# Nanobody design review: an *Acinetobacter rudis* thioesterase domain-containing protein

Target sequence: MFDLKQLPPIHYFLHGHELNWDTKTRVLKVNYVATQAMCNPRGHIEGGMLCAMLDDTMGILAALNQAERPATTVNLHMDFYRPCQIGVVHCIASFRKEGRKILNLHSEAWQDEKMIASVDAAFLLL

Starting nanobody, numbered sequentially along the chain: QVQLVESGGGLVQPGGSLRLSCVASGFTISSYSMNWFRQAPGKEREFVAGVVYSIDFIYYADSVKGRFTVSRDDAKNTVYLQMNSLKPEDTGVYYCKREDLNFPSYLWGQGTQVTVSS

Co-folded model of the target and the binder:
Amino acid sequence: MFDLKQLPPIHYFLHGHELNWDTKTRVLKVNYVATQAMCNPRGHIEGGMLCAMLDDTMGILAALNQAERPATTVNLHMDFYRPCQIGVVHCIASFRKEGRKILNLHSEAWQDEKMIASVDAAFLLL
Amino acid sequence: QVQLVESGGGLVQPGGSLRLSCVASGFTISSYSMNWFRQAPGKEREFVAGVVYSIDFIYYADSVKGRFTVSRDDAKNTVYLQMNSLKPEDTGVYYCKREDLNFPSYLWGQGTQVTVSS
């Protein structure tokens, strides 16, 4: 059984906190902190760092699949809508499809009541 | 019934200090992420400093790092922003913000004016 109290090192590196797993809706929410260390030279949060936050959120959700099998990322497609600011990033993930071999996930990053990015991703059940 | 009230702003000379307070009512600050933002005339609100209680993490915007310090007093349900070595560029309205897991729900205070001027 996947243990929500002992998450991978990447989760803590990204300052993951306040994880909420809603077993009825099967929606996962995780907060992260975008810090100065994650900025490019122009002072903006690297898109790759935001992608890592969403991939971590989706990786946790994928591990909570109904078959209770390990899963690994196959692909992800990310759209950026707004710059990510230094501060708390609210991430939310849900299943689009829980197949026999492939999980299709959707996730969104939010700041200041606005969606700043979204990801569609596929995970392979191992 | 839940609210944030900022105070401690005022007029100060460059190089001076101010301590801002954000008093919370209707909830316990130690259970949330609390942030300071500021807004200069004609500009968008910008992040200043924050604290994530659950992981004991304090972080700052680059422009204030080393000059500003966030602290809290759980008994008074208050978050502080100690502002040292103030510059004219620090002028603006300072806001306290509570980050909530149940987005898009955010709680903002009404703000306190800080003016750094000769």
């Amino acid at each position: 059984m996947f243990d929500l109290k002992q998450l991978p090192p990447i989760h803590y590196f990204l300052h993951g906190h306040e994880l909420n797993w809603d077993t009825k809706t099967r929606v996962l929410k995780v907060n992260y902190v975008a810090t100065q260390a994650m900025c490019n030279p122009r002072g903006h949060i690297e898109g790759g760092m935001l992608c890592a936050m969403l991939d971590d959120t989706m990786g946790i959700l994928a591990a909570l699949n109904q078959a209770e099998r390990p899963a690994t990322t196959v692909n992800l497609h990310m759209d950026f809508y707004r710059p990510c600011q230094i501060g708390v990033v609210h991430c939310i993930a849900s299943f689009r499809k829980e197949g026999r071999k492939i999980l299709n996930l959707h996730s969104e990053a939010w700041q200041d009541e606005k969606m700043i990015a979204s990801v569609d991703a596929a995970f392979l059940l191992l | 019934q839940v609210q944030l009230v900022e105070s401690g702003g005022g007029l100060v000379q460059p190089g001076g200090s101010l301590r801002l307070s954000c008093v919370a009512s209707g909830f316990t600050i130690s259970s949330y992420s609390m942030n300071w933002f500021r807004q200069a005339p004609g500009k968008e609100r910008e992040f200043v400093a924050g604290v994530v209680y659950s992981i004991d993490f304090i972080y700052y915007a680059d422009s204030v790092k080393g000059r500003f310090t966030v602290s809290r007093d759980d008994a008074k349900n208050t978050v502080y922003l100690q502002m040292n070595s103030l510059k004219p560029e620090d002028t603006g309205v300072y806001y306290c913000k509570r980050e909530d897991l149940n987005f898009p729900s955010y709680l903002w205070g009404q703000g306190t004016q800080v003016t750094v001027s000769s």

Every structure and binding outcome here comes from computation rather than experiment.

## CDR3 and the CDR2 contact patch

Round 1. Changing serine 105 to arginine in the binder's CDR3 leaves predicted affinity about the same. Neither side chain makes steady contact with the target, so the added charge has no evident partner. The starting design remains the baseline.

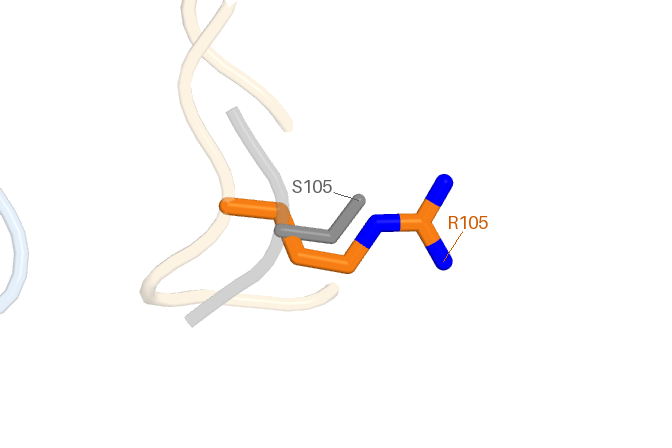
Serine 105 to arginine, with the old side chain gray and the new one orange; target residues, blue in the close-ups, are too distant to be drawn here. Each close-up shows one of several predicted models, with close polar atoms joined by dashes; the description keeps to bonds found in a majority of the models.

Round 2. For phenylalanine 57 to leucine in CDR2, together with serine 105 to glycine, the binding outlook is likely positive. The smaller Leu57 keeps target His15 and Val33 but loses Thr35, while Gly105 stays clear of the target. Binder Leu101 gains contact with target Lys29 and Val30. Neither change can be credited alone, and both enter the baseline.

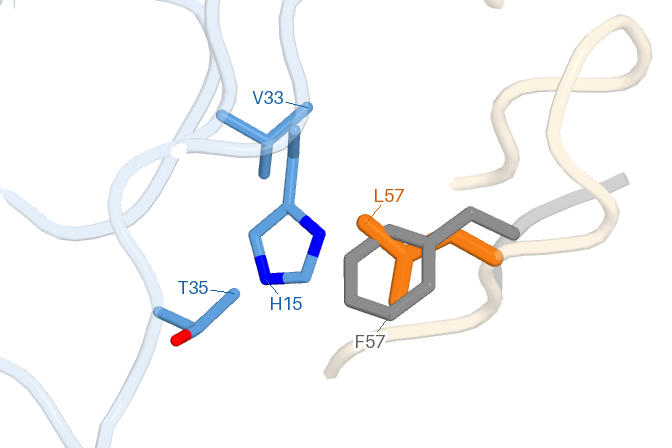
Phenylalanine 57 to leucine, beside target His15, Val33 and Thr35.

Round 3. With tyrosine 59 to methionine in CDR2 and tyrosine 106 to lysine in CDR3, predicted affinity falls sharply. In the baseline, Tyr59 lies against target Val33, Ile86 and Gly87. Tyr106 hydrogen-bonds to target His90 and rests against Asp112 and Glu113. The variant has no reliable pose; replacing both rings with flexible chains may remove too much support. The pair is dropped.

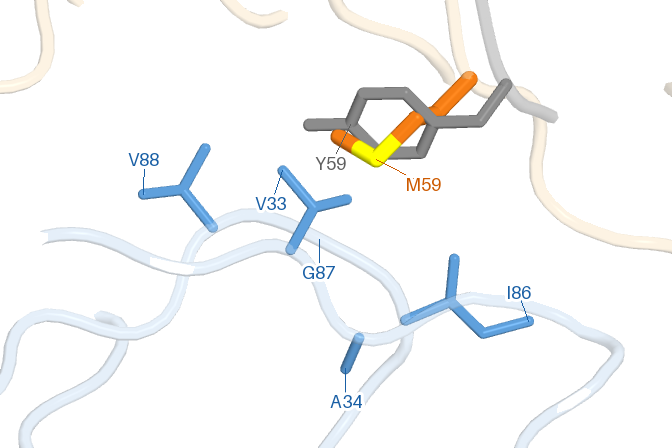
Tyrosine 59 to methionine, near target Val33, Ile86 and Gly87.

Round 4. Changing glutamate 99 to phenylalanine in CDR3 greatly lowers predicted affinity. Glu99 sits against target Val88 and hydrogen-bonds to His90, whereas the variant cannot be placed with confidence. A bulky ring probably suits this spot poorly, and it cannot replace that hydrogen bond. Glu99 stays.

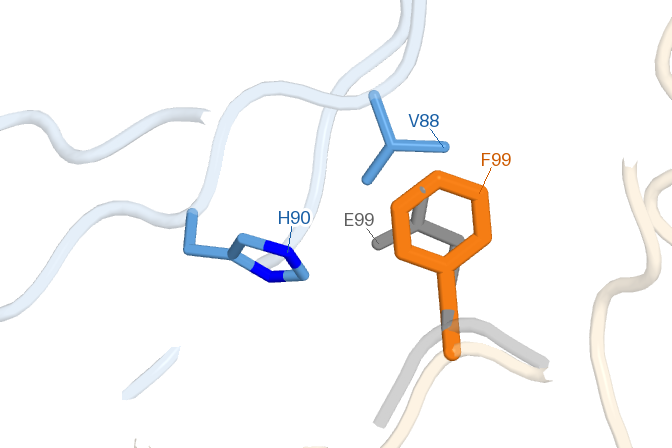
Glutamate 99 to phenylalanine, beside target Val88 and His90.

Round 5. The binding outlook for leucine 101 to lysine in CDR3 is likely neutral. Leu101 touches target Glu18, Asn20, Lys29 and Val30; lysine keeps only Glu18, without forming a salt bridge. Binder Ser33 also loses its hydrogen bond to target His17. These contacts appear dispensable, but the baseline keeps leucine.

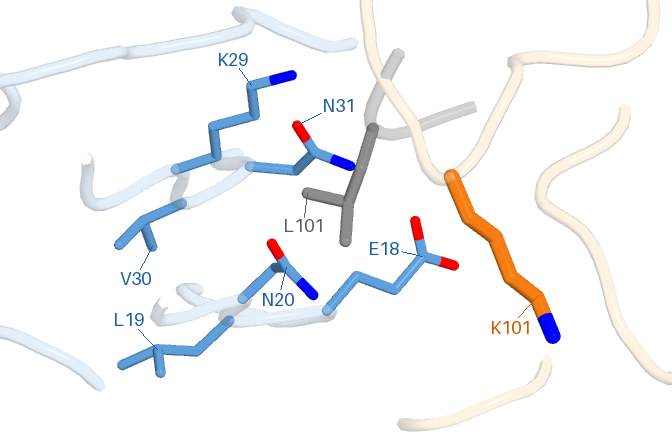
Leucine 101 to lysine, near target Glu18, Asn20, Lys29 and Val30.

## The surfaces around target His17, Val33 and His90

Round 6. With serine 33 to alanine in CDR1, predicted affinity rises. Serine's hydrogen bond to target His17 gives way to a glancing contact with His17 and Val88. Binder Ile55 now leans on target His17, Leu101 reaches target Asn31, and framework Asp62 trades packing for a hydrogen bond with target Gln36. Binder Tyr106 loses target Asp112. Removing the hydroxyl may let the surrounding loops settle better. Ala33 joins the baseline.

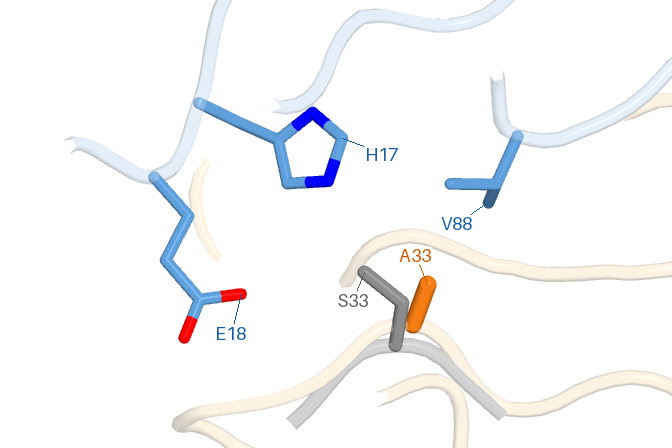
Serine 33 to alanine, near target His17, Glu18 and Val88.

Round 7. Introducing valine 52 to isoleucine in CDR2, plus lysine 97 to phenylalanine, phenylalanine 103 to leucine and tyrosine 106 to proline in CDR3, sharply lowers predicted affinity. In the baseline, Val52 meets target His17, Lys97 forms a salt bridge with target Asp112, Phe103 lies against target His90 and Trp110, and Tyr106 touches target Glu113. No dependable pose emerges. Losing the salt bridge is one plausible cause among several, and all four changes are discarded.

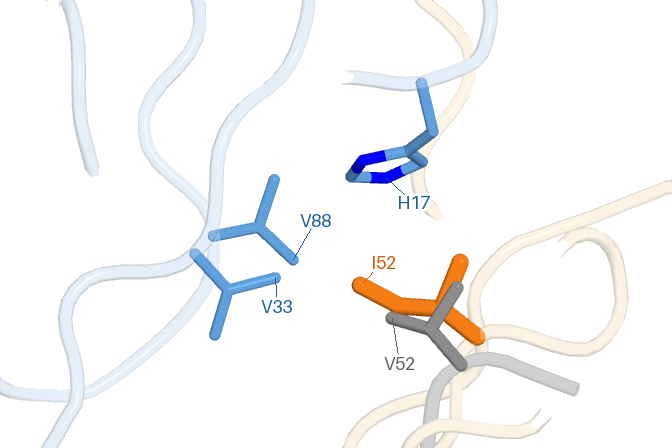
Valine 52 to isoleucine, near target His17, Val33 and Val88.

Round 8. For serine 31 to isoleucine in CDR1, with tyrosine 59 to isoleucine, the binding outlook is likely strongly negative. Position 31 only grazes target Glu18 either way. Ile59 keeps target Val33 and Gly87 but loses Ile86, while binder Phe103 picks up target Ile92. Isoleucine may cover this patch less well than a flat ring, though its effect is not isolated. Neither change is kept.

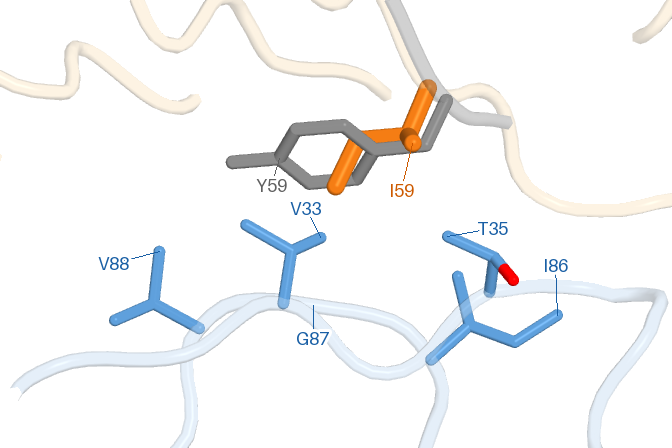
Tyrosine 59 to isoleucine, beside target Val33, Ile86 and Gly87.

Round 9. With phenylalanine 103 to tryptophan, predicted affinity stays roughly where it was. The larger ring retains target Trp110 but gives up His90, so its extra surface adds no new partner. The baseline is unchanged.

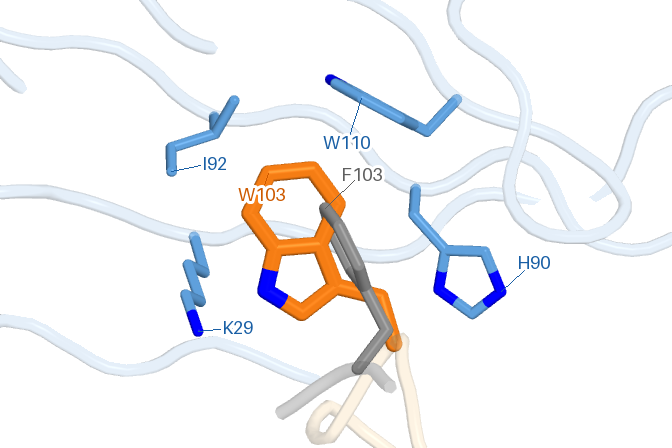
Phenylalanine 103 to tryptophan, near target His90, Ile92 and Trp110.

Round 10. Introducing tyrosine 59 to histidine and, in CDR3, aspartate 100 to tyrosine greatly lowers predicted affinity. Tyr59 covers target Val33, Ile86 and Gly87, while Asp100 only brushes target Asn31 and His90. The variant's position is uncertain. A smaller, more polar ring may suit the nonpolar patch poorly, or Tyr100 may crowd its loop. Both are set aside.

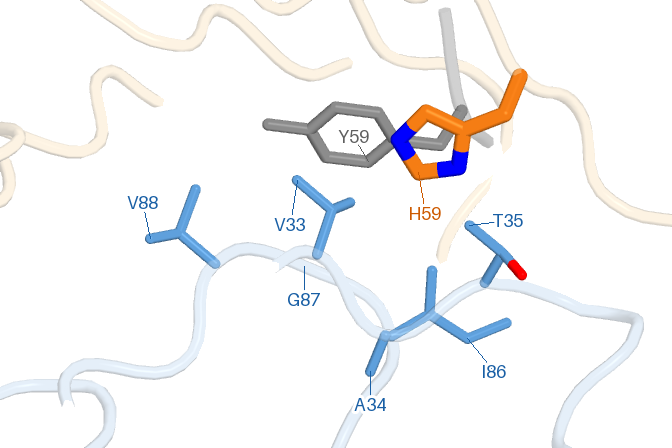
Tyrosine 59 to histidine, near target Val33, Ile86 and Gly87.

## The loops facing target His15 through Glu18

Round 11. The binding outlook for serine 54 to arginine in CDR2 is likely neutral. Serine scarcely reaches target His17, while arginine hydrogen-bonds to its backbone. The cost of immobilizing a long side chain may offset that bond. Ser54 stays.

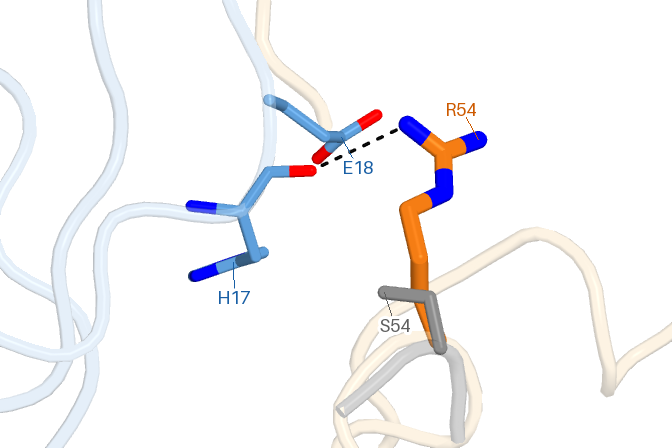
Serine 54 to arginine, beside target His17 and Glu18.

Round 12. With isoleucine 29 to phenylalanine in CDR1 and leucine 57 back to phenylalanine, predicted affinity falls. Position 29 has no lasting target contact in either form, and in this comparison both residues at 57 touch target His15, Val33 and Thr35. Binder Asp62 exchanges its hydrogen bond to target Gln36 for packing, and Leu101 loses target Leu19 and Asn20. The effect may be indirect, perhaps through CDR1's shape. The baseline holds.

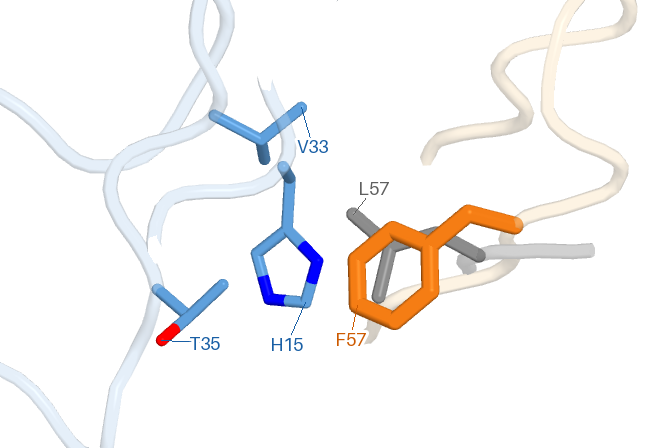
Leucine 57 to phenylalanine, beside target His15, Val33 and Thr35.

Round 13. Changing leucine 101 to methionine leaves predicted affinity essentially unchanged. Both span target Glu18 through Asn20 and Lys29 through Asn31, and binder Asp62 adds packing against target Gln36. As with lysine, this position appears tolerant. Leucine is retained.

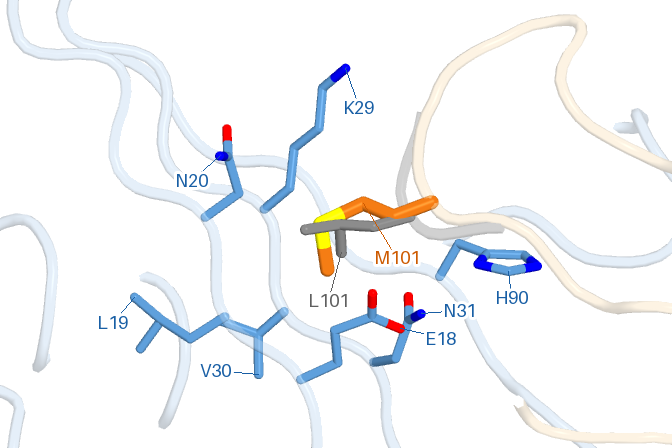
Leucine 101 to methionine, near target Glu18 through Asn20 and Lys29 through Asn31.

## CDR2 and the tip of CDR3

Round 14. For valine 52 to leucine with phenylalanine 103 to tyrosine, the binding outlook is likely strongly negative. Leu52 still meets target His17, but binder Ile55 no longer does. Tyr103 loses target His90 and Trp110 and finds no steady replacement. Extra bulk at 52 may displace its neighbor, though either change could be responsible. Both are dropped.

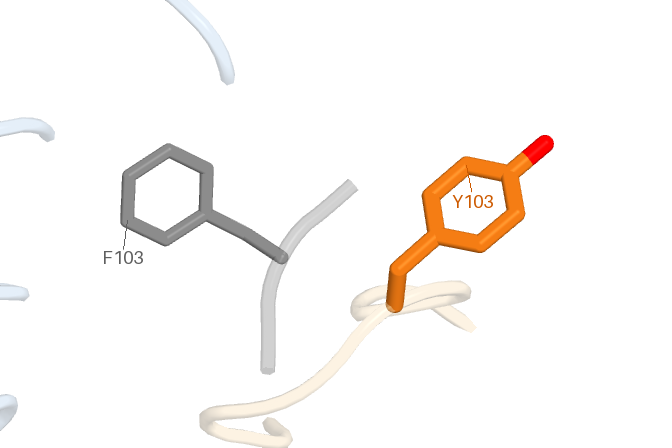
Phenylalanine 103 to tyrosine, with the old binder overlaid on the new pose and no target residue near enough to draw.

Round 15. With serine 31 to aspartate, leucine 57 to phenylalanine, asparagine 102 to lysine and phenylalanine 103 to serine, predicted affinity rises sharply. The pose shifts. In CDR3, Asn102 only skims target Lys29, whereas Lys102 forms a salt bridge with target Glu18. Ser103 replaces ring packing on target His90 and Trp110 with a hydrogen bond from its own backbone to His90. Phe57 keeps leucine's partners, and Asp31 loses serine's faint contact with target Glu18.

Binder Asp62 engages target Gln36 more fully, and Glu99 gains target Gly87 but loses its hydrogen bond to His90. Binder Tyr59 releases target Gly87, and Leu101 releases target Leu19. The new charge pair and a reseated CDR3 plausibly explain the gain, but no change is isolated. All four enter the baseline.

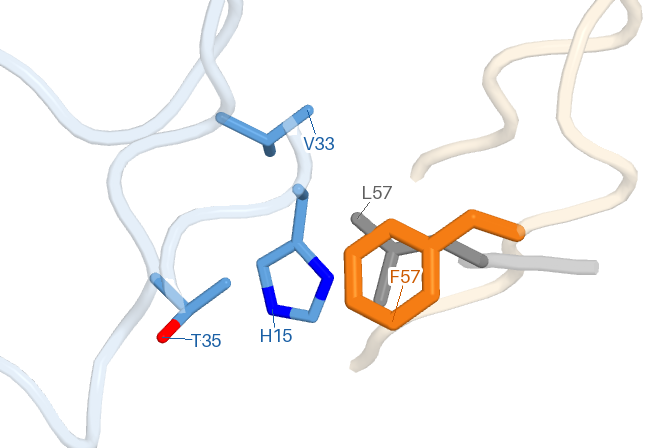
Leucine 57 to phenylalanine, near target His15, Val33 and Thr35.

Round 16. Changing isoleucine 55 to leucine in CDR2 greatly lowers predicted affinity. The pose moves, and Leu55 meets target Pro8 and Pro9 instead of His15 and His17. Binder Leu101 loses target Glu18, and easing a like-charge approach between binder Glu99 and target Asp112 does not compensate. The two side chains are the same size, so branching probably matters here. Ile55 stays.

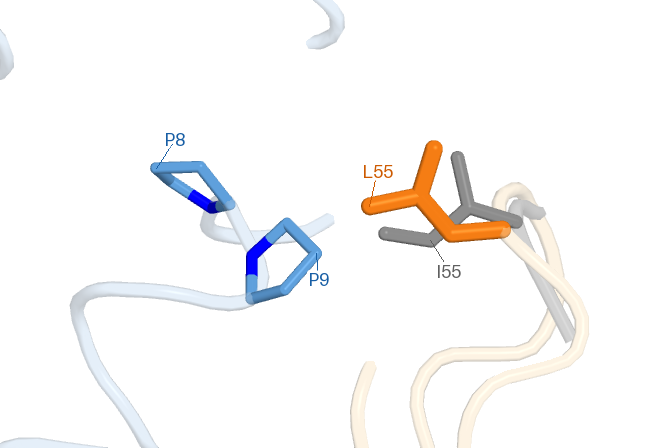
Isoleucine 55 to leucine, with target Pro8 and Pro9 and the old binder overlaid on the new pose.

## What the target wants

The best design comes from round 15. It has a confidently modelled interface and far better predicted binding than the start, from which it differs by Asp31, Ala33, Lys102, Ser103 and Gly105.

Final sequence: QVQLVESGGGLVQPGGSLRLSCVASGFTISDYAMNWFRQAPGKEREFVAGVVYSIDFIYYADSVKGRFTVSRDDAKNTVYLQMNSLKPEDTGVYYCKREDLKSPGYLWGQGTQVTVSS

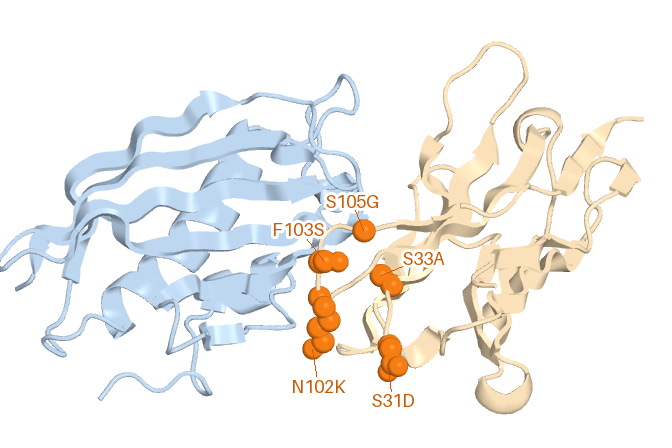
The final complex, with the target pale blue, the binder pale orange and side chains that differ from the start as orange spheres.

The predictions favor a nonpolar CDR2 face: Val52 and Ile55 against target His17, phenylalanine or leucine at 57 over target His15 and Val33, and Tyr59 over target Val33 and Ile86. Framework Phe47 also covers target Ile86, while Asp62 hydrogen-bonds to target Gln36. Nearby, binder position 33 does better with alanine than serine.

In CDR3, they favor Lys97 and Lys102 opposite target Asp112 and Glu18, with Glu99 beside target Val88. The binder backbone at 100 and 103 bonds to target His90, so 103 need not be aromatic. Binder Pro104 rests on target His90, Trp110 and Glu113, and Tyr106 on target Asp112 and Glu113. Binder positions 54, 101 and 105 appear tolerant.

The predictions argue most directly against phenylalanine at binder position 99 and leucine at 55. Every variant replacing binder Val52, Tyr59, Lys97 or Tyr106 also fares much worse, although always alongside other changes.